User: What is the starting design, and how does it sit on its target?

Target, isoform 5 of Baculoviral IAP repeat-containing protein 5: MGAPTLPPAWQPFLKDHRISTFKNWPFLEGCACTPERMAEAGFIHCPTENEPDLAQCFFCFKELEGWEPDDDPIEEHKKHSSGCAFLSVKKQFEELTLGEFLKLVRETLPPPRSFIR

Starting minibinder, 65 residues: GYSREEALDYVREQLRAVLESARRNGASFREQVARVANVLAQYREEFGLSDEDIISLIDFAAENQ

A model of the two together, with the target as the first chain:
Amino acid sequence: MGAPTLPPAWQPFLKDHRISTFKNWPFLEGCACTPERMAEAGFIHCPTENEPDLAQCFFCFKELEGWEPDDDPIEEHKKHSSGCAFLSVKKQFEELTLGEFLKLVRETLPPPRSFIR
Amino acid sequence: GYSREEALDYVREQLRAVLESARRNGASFREQVARVANVLAQYREEFGLSDEDIISLIDFAAENQ
């Protein structure tokens, strides 16, 4: 059948999904923080009226804004949330074993309400 | 009615069945993930499972891939 459909809560684990969240993102070809690079670093685009460039890591929930063209998303993520386990994942999603992937999902449960930084 | 243990056993059997079917049919990694995720989402709602229950079912699925 076509591309697999995940429940909404699991969709952010897919890089393609994270890329698709970037709408009206101003940093395209030529910038360091393109949607593809942002997604590779774990970010989804979460714009609000007052914070049009707000991005959030899907895994650790760290929110960052004030992006500039030369910002490296991976380095910004490490700087502001050095303990995020997603940053330690060296494999592409499709290179993970099912067990490895499920352990990552387990780390997002229960949602860390007091840990949203 | 059913007990919590009976509900968890039922979900474990569903997970085993989905994983065995995926192996037999050569399902892609994405499809395997989707099947597990949808079993968990469906039965979490149907049986009112706690986060601790879901963690134990995830561990079960990881051991039975």
């Amino acid at each position: 059948m076509g591309a697999p459909t995940l429940p909404p809560a699991w969709q952010p684990f897919l890089k393609d999904h994270r890329i698709s969240t970037f709408k009206n993102w101003p940093f395209l070809e030529g910038c360091a923080c393109t949607p593809e690079r942002m997604a590779e670093a774990g970010f989804i685009h979460c714009p609000t009226e007052n914070e049009p460039d707000l991005a959030q890591c899907f895994f650790c929930f760290k929110e960052l804004e004030g992006w500039e063209p030369d910002d490296d998303p991976i380095e910004e993520h490490k700087k502001h949330s050095s303990g995020c386990a997603f940053l330690s994942v060296k494999k592409q999603f499709e290179e993970l074993t099912l067990g490895e992937f499920l352990k990552l999902v387990r780390e997002t449960l229960p949602p860390p309400r007091s840990f949203i930084r | 009615g059913y007990s919590r243990e009976e509900a968890l056993d039922y979900v474990r059997e569903q997970l085993r069945a989905v994983l065995e079917s995926a192996r037999r049919n050569g399902a892609s990694f994405r499809e395997q993930v989707a099947r597990v995720a949808n079993v968990l989402a469906q039965y979490r709602e149907e049986f009112g499972l706690s986060d601790e229950d879901i963690i134990s079912l995830i561990d079960f699925a990881a051991e039975n891939q």

Advisor: The binder's second helix lies against target Pro4 to Trp10 and the hydrophobic patch around Phe93 and Phe101. Its third helix follows target Leu102, Arg106 and Leu109. All structures and binding changes here are computed, not measured. Each round mutates the template, the best binder so far.

User: Round one is V33M/D59Y. Binder Val33 packs against target Leu6, Trp10, Phe93 and Phe101, while Asp59 forms a salt bridge with target Arg106. What happens?

Advisor: The pair is predicted to destabilize the complex severely. No reliable pose emerges, so crowding by methionine and loss of the salt bridge are only possible causes.

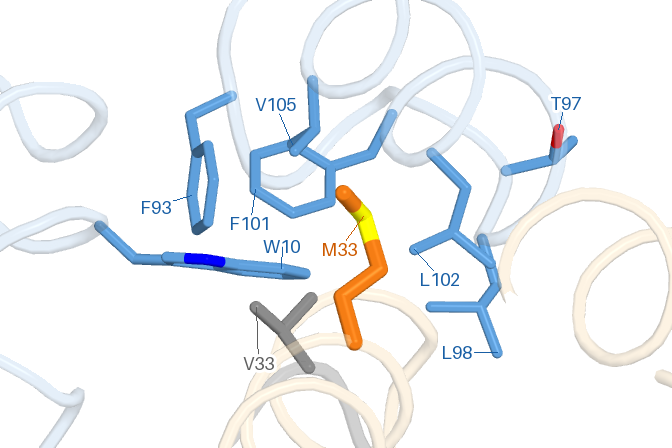
V33M laid onto the earlier pose near target Trp10, Phe93 and Phe101, with the old side chain gray, the new one orange and target residues blue. Dashes in these pictures mark polar contacts in a single prediction; the text goes by what most predictions agree on, which may be fewer bonds.

User: What about F29M/A62S? Phe29 covers target Phe93, Glu94, Leu96 to Leu98 and Phe101; Ala62 touches Leu102.

Advisor: It scores level with the template, which stays. Met29 keeps all those partners except Phe101, and Ser62 grazes Gly99 and Leu102. The ring at 29 seems dispensable.

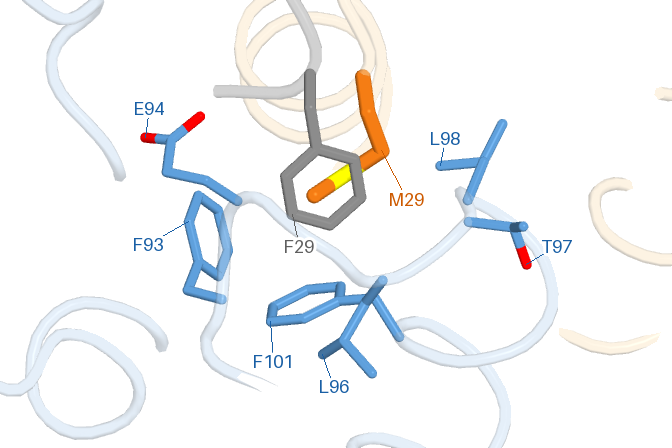
F29M beside target Phe93, Leu98 and Phe101.

User: And E52D/A62I? Glu52 has no lasting contact, and Ala62 meets target Leu102.

Advisor: This is predicted to strengthen binding and becomes the template. Ile62 reaches both Leu102 and Lys103, while Asp52 only brushes Pro112, so added hydrophobic packing at 62 is the likelier reason.

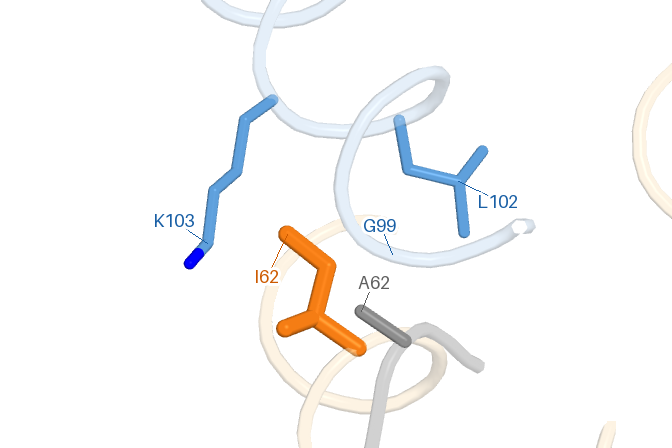
A62I beside target Leu102 and Lys103.

User: In R30S/D51R, Arg30 starts against target Ala3 and Phe93, with a salt bridge to Glu94. Asp51 touches Pro110.

Advisor: The variant scores below the template. Ser30 reaches only Pro4, whereas Arg51 retains Pro110. Losing arginine's reach and charge at 30 may be the cost.

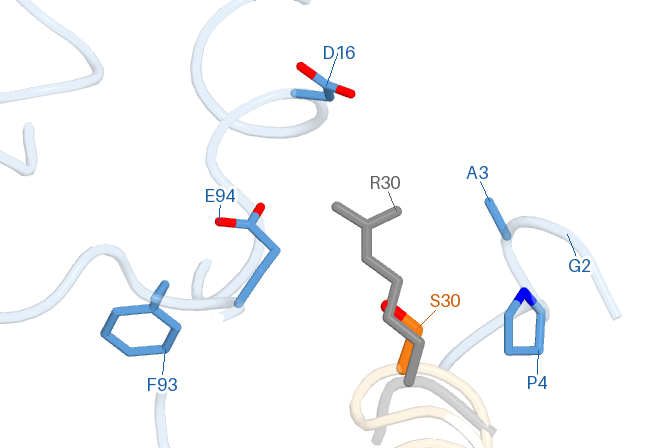
R30S near target Pro4, Phe93 and Glu94.

User: How does N38D/A61F fare? Asn38 hydrogen-bonds to the backbone of target Thr5 and touches Pro7; Ala61 grazes Leu102.

Advisor: It is expected to reduce affinity. Asp38 holds no lasting contact, and Phe61 still only grazes Leu102. Aspartate's side chain cannot donate a hydrogen bond, which could explain the lost link.

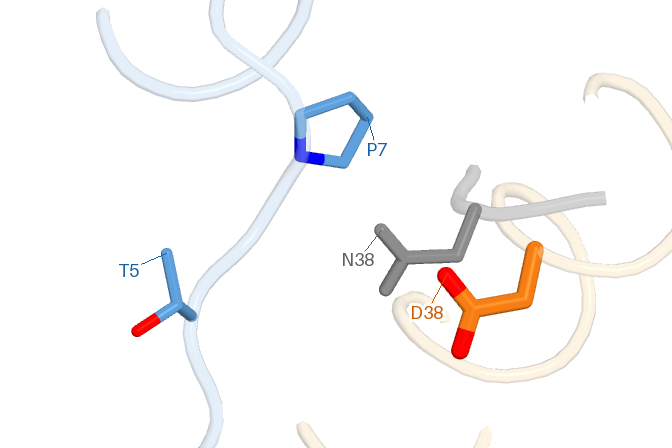
N38D beside target Thr5 and Pro7.

User: What of R30M/V33T? Arg30 has those same three partners, and Val33 now rests on target Phe101.

Advisor: By the score, it is inferior. Met30 touches Pro4 and Phe93 but cannot form the salt bridge. Thr33 keeps Phe101 but brings a hydroxyl to a greasy patch. Either could hurt.

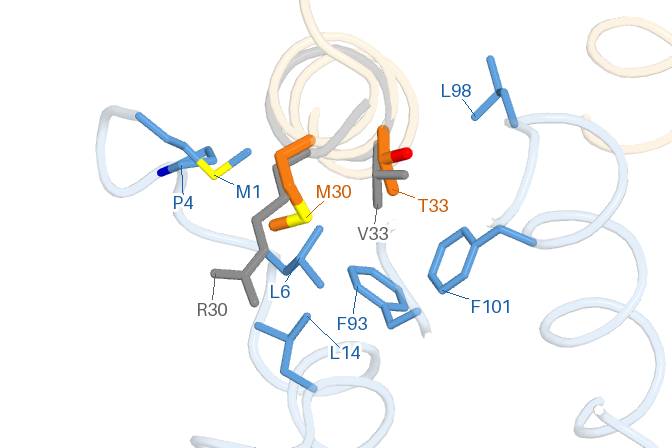
R30M/V33T near target Pro4, Phe93 and Phe101.

User: And D52V/I54W, where Asp52 brushes target Pro112 and Ile54 packs against Leu109?

Advisor: The prediction is weaker binding. Trp54 adds Trp10, but Val52 has no steady partner, and binder Arg30 and Asp51 lose packing. The bulky ring may shift the fit.

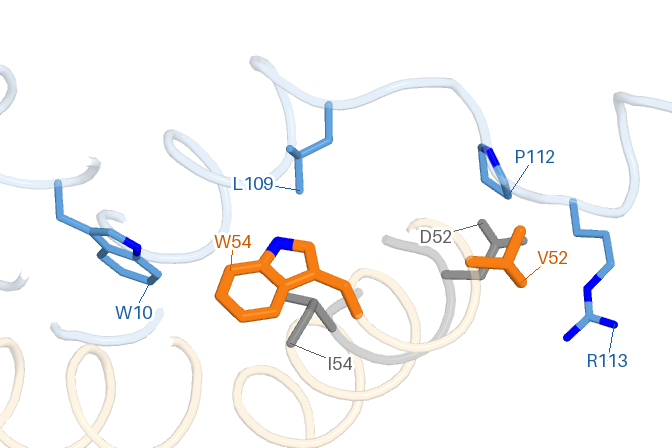
I54W/D52V near target Trp10, Leu109 and Pro112.

User: Next is V33I/I55W. Val33 meets target Phe101, and Ile55 lies on Arg106 and Leu109.

Advisor: This scores far below the template. Ile33 adds Leu6, while Trp55 trades Leu109 for Pro112. Tryptophan may be too large to sit where isoleucine does.

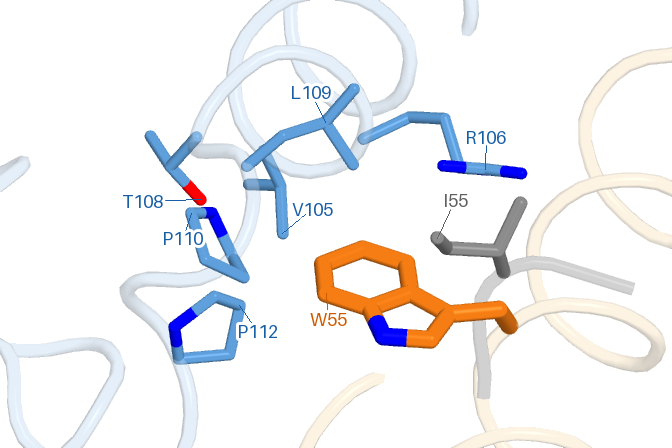
I55W near target Arg106, Leu109 and Pro112.

User: What does A37G/N38H do? Ala37 packs against target Pro7 and Trp10, and Asn38 holds Thr5 and Pro7.

Advisor: It is expected to enhance affinity greatly and becomes the template. His38 keeps asparagine's contacts, and Gly37 only skims its neighbors. Binder Arg30 exchanges its salt bridge for a hydrogen bond to the backbone of target Pro4. Removing the methyl at 37 perhaps lets the target's N-terminal loop settle better.

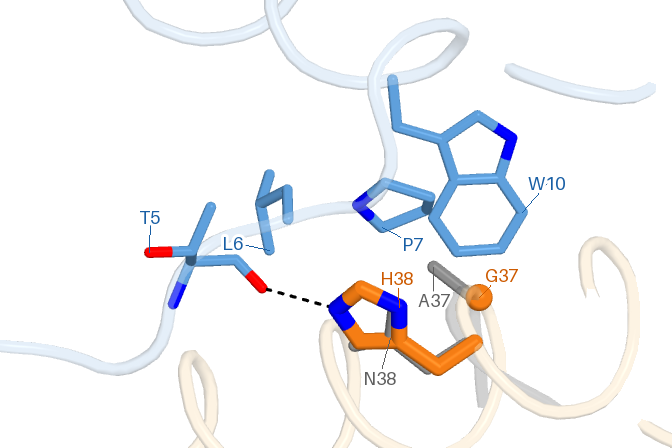
N38H/A37G beside target Thr5, Pro7 and Trp10.

User: Then R30F/I58Y? Arg30 now touches target Ala3, Pro4 and Leu14, and Ile58 touches Leu102.

Advisor: The result is far inferior by the score. Phe30 adds Phe93 and Glu94 but loses the hydrogen bond. Tyr58 leaves Leu102 for Trp10, Val105, Arg106 and Leu109. Wider contact apparently cannot replace those specific interactions.

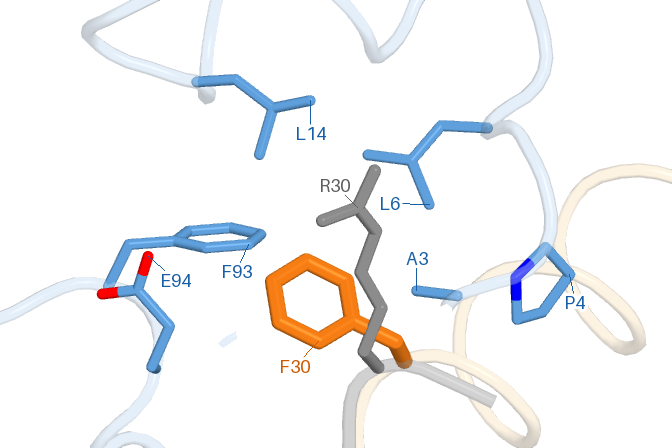
R30F among target Pro4, Leu14 and Phe93.

User: How about R30K/I62T? Arg30 sits as before, with Ile62 against target Leu102 and Lys103.

Advisor: These are predicted to weaken binding. Lys30 keeps only its Pro4 packing, and Thr62 makes glancing contacts. Positive charge alone may not replace arginine, though thinner packing at 62 could also be responsible.

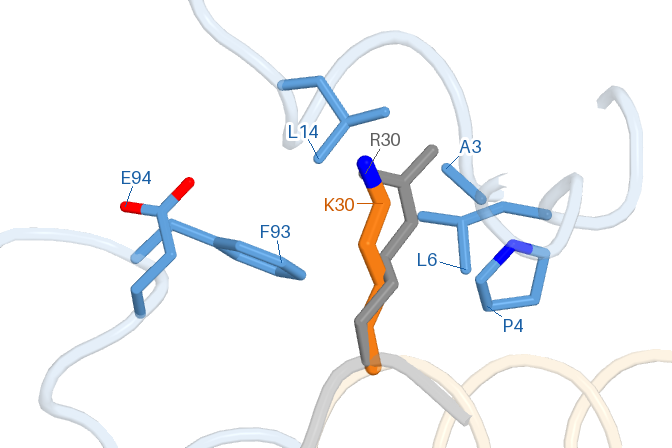
R30K near target Ala3, Pro4 and Leu14.

User: And R30A/I62R, replacing the same residues with the same partners?

Advisor: It scores below the template. Ala30 touches only Pro4. Arg62 retains Leu102 and Lys103 but lies near target Arg106, so repulsion may add to the loss.

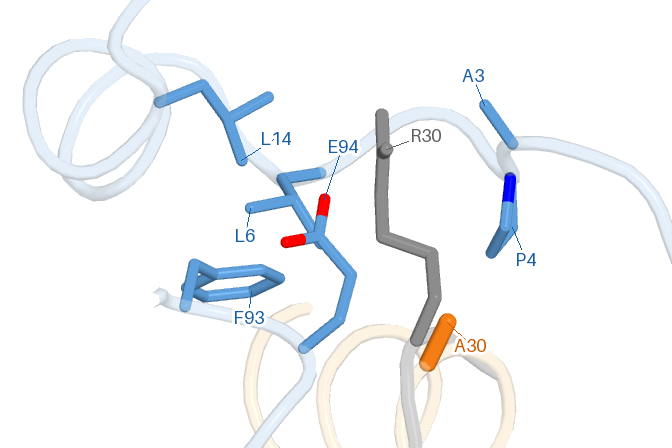
R30A near target Pro4, Leu14 and Phe93.

User: What about R30I/G37W? Arg30 bonds to target Pro4, and Gly37 skims Pro7 and Trp10.

Advisor: Strong destabilization of the complex is predicted. There is no trustworthy pose to inspect, but tryptophan plausibly cannot fit glycine's space.

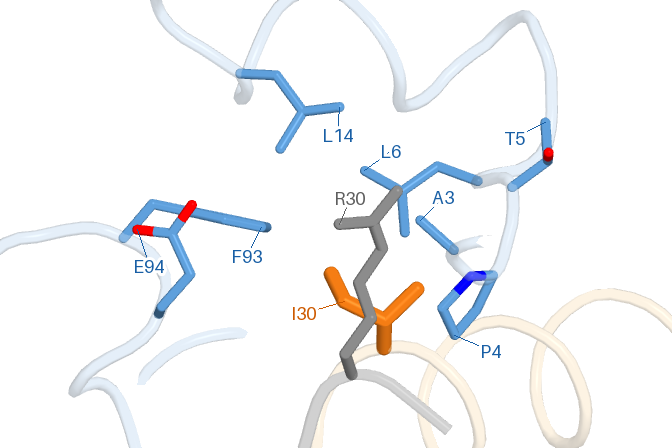
R30I near target Pro4, Leu14 and Glu94.

User: In H38N/D51N, His38 begins on target Thr5 and Pro7, and Asp51 on Pro110.

Advisor: Predicted binding is essentially unchanged, so the template stays. Asn38 keeps the Thr5 hydrogen bond, and Asn51 keeps Pro110. This hints that Gly37 supplies most of round nine's gain, although D51N clouds the comparison.

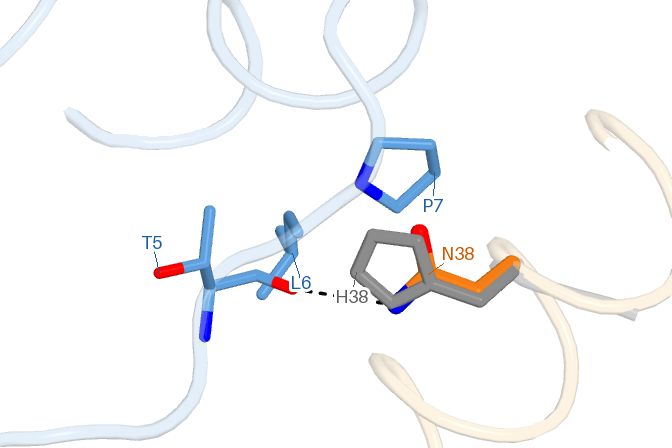
H38N beside target Thr5 and Pro7.

User: And H38Y/D52F? His38 has those same partners, and Asp52 now rests on target Pro112.

Advisor: It scores about even, and neither mutation is kept. Tyr38 bonds to the backbone of Leu6 instead and packs against Leu6 and Pro7; Phe52 retains Pro112. Several hydrogen-bond donors seem to suit 38.

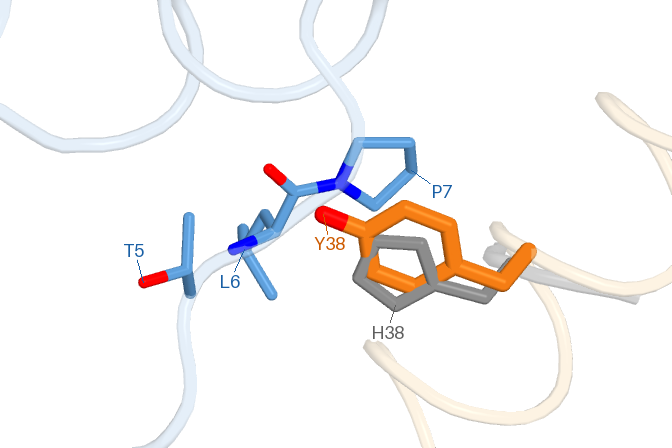
H38Y beside target Thr5, Leu6 and Pro7.

User: What happens with F29D/V33I? Phe29 covers the target patch from Phe93 to Phe101, and Val33 touches Leu6, Trp10 and Phe101.

Advisor: The pair is predicted to stabilize the complex and becomes the template. Asp29 touches Thr97 and hydrogen-bonds to the backbone of Leu98. Ile33 packs against Trp10, Phe93, Leu98 and Phe101, apparently taking over part of the ring's role. The mutations may be complementary, and Ile33's presence here points toward Trp55 as round eight's problem.

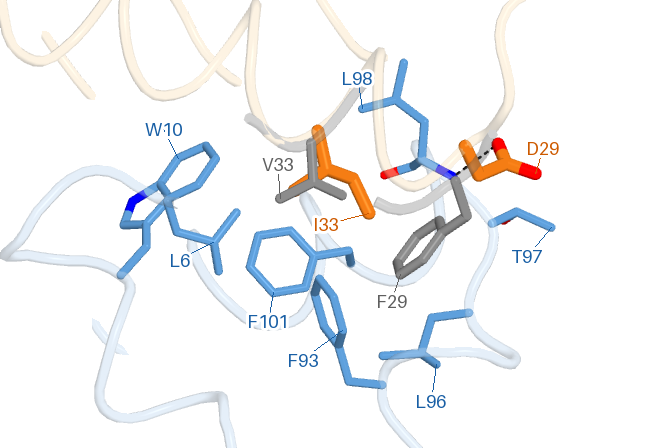
V33I/F29D among target Trp10, Phe93, Leu98 and Phe101.

User: Which design is best overall?

Advisor: The one carrying F29D/V33I/A37G/N38H/E52D/A62I, which scores far above the start and has a confidently predicted interface.

Its sequence: GYSREEALDYVREQLRAVLESARRNGASDREQIARVGHVLAQYREEFGLSDDDIISLIDFAIENQ

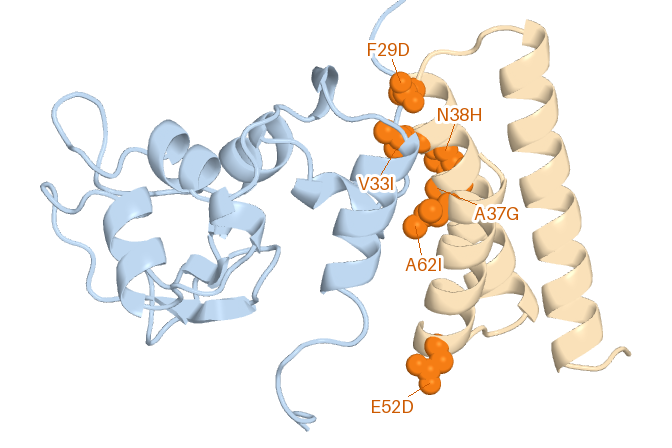
The whole final complex, with the target pale blue, the binder pale orange and side chains that differ from the start as orange spheres.

User: So what does this target want from a binder?

Advisor: Mutations come in pairs, so individual preferences are inferences. The predictions favor a branched hydrophobic side chain at binder position 33, against target Trp10, Phe93, Leu98 and Phe101, with Asp29 bonding to the backbone alongside. They favor Arg30, which in the best design bonds to the backbone of target Phe93, Glu94 and Leu96. Position 37 seems best as glycine, and 38 as a donor to the target's N-terminal backbone.

On the third helix, they favor isoleucines at 54, 55, 58 and 62 along target Leu102 to Leu109, with Asp59 pairing with target Arg106. Positions 51 and 52 look more tolerant. The predictions argue against replacing Arg30, placing aspartate at 38 or positive charge at 62, and putting large aromatics at 37, 54, 55, 58 or 59.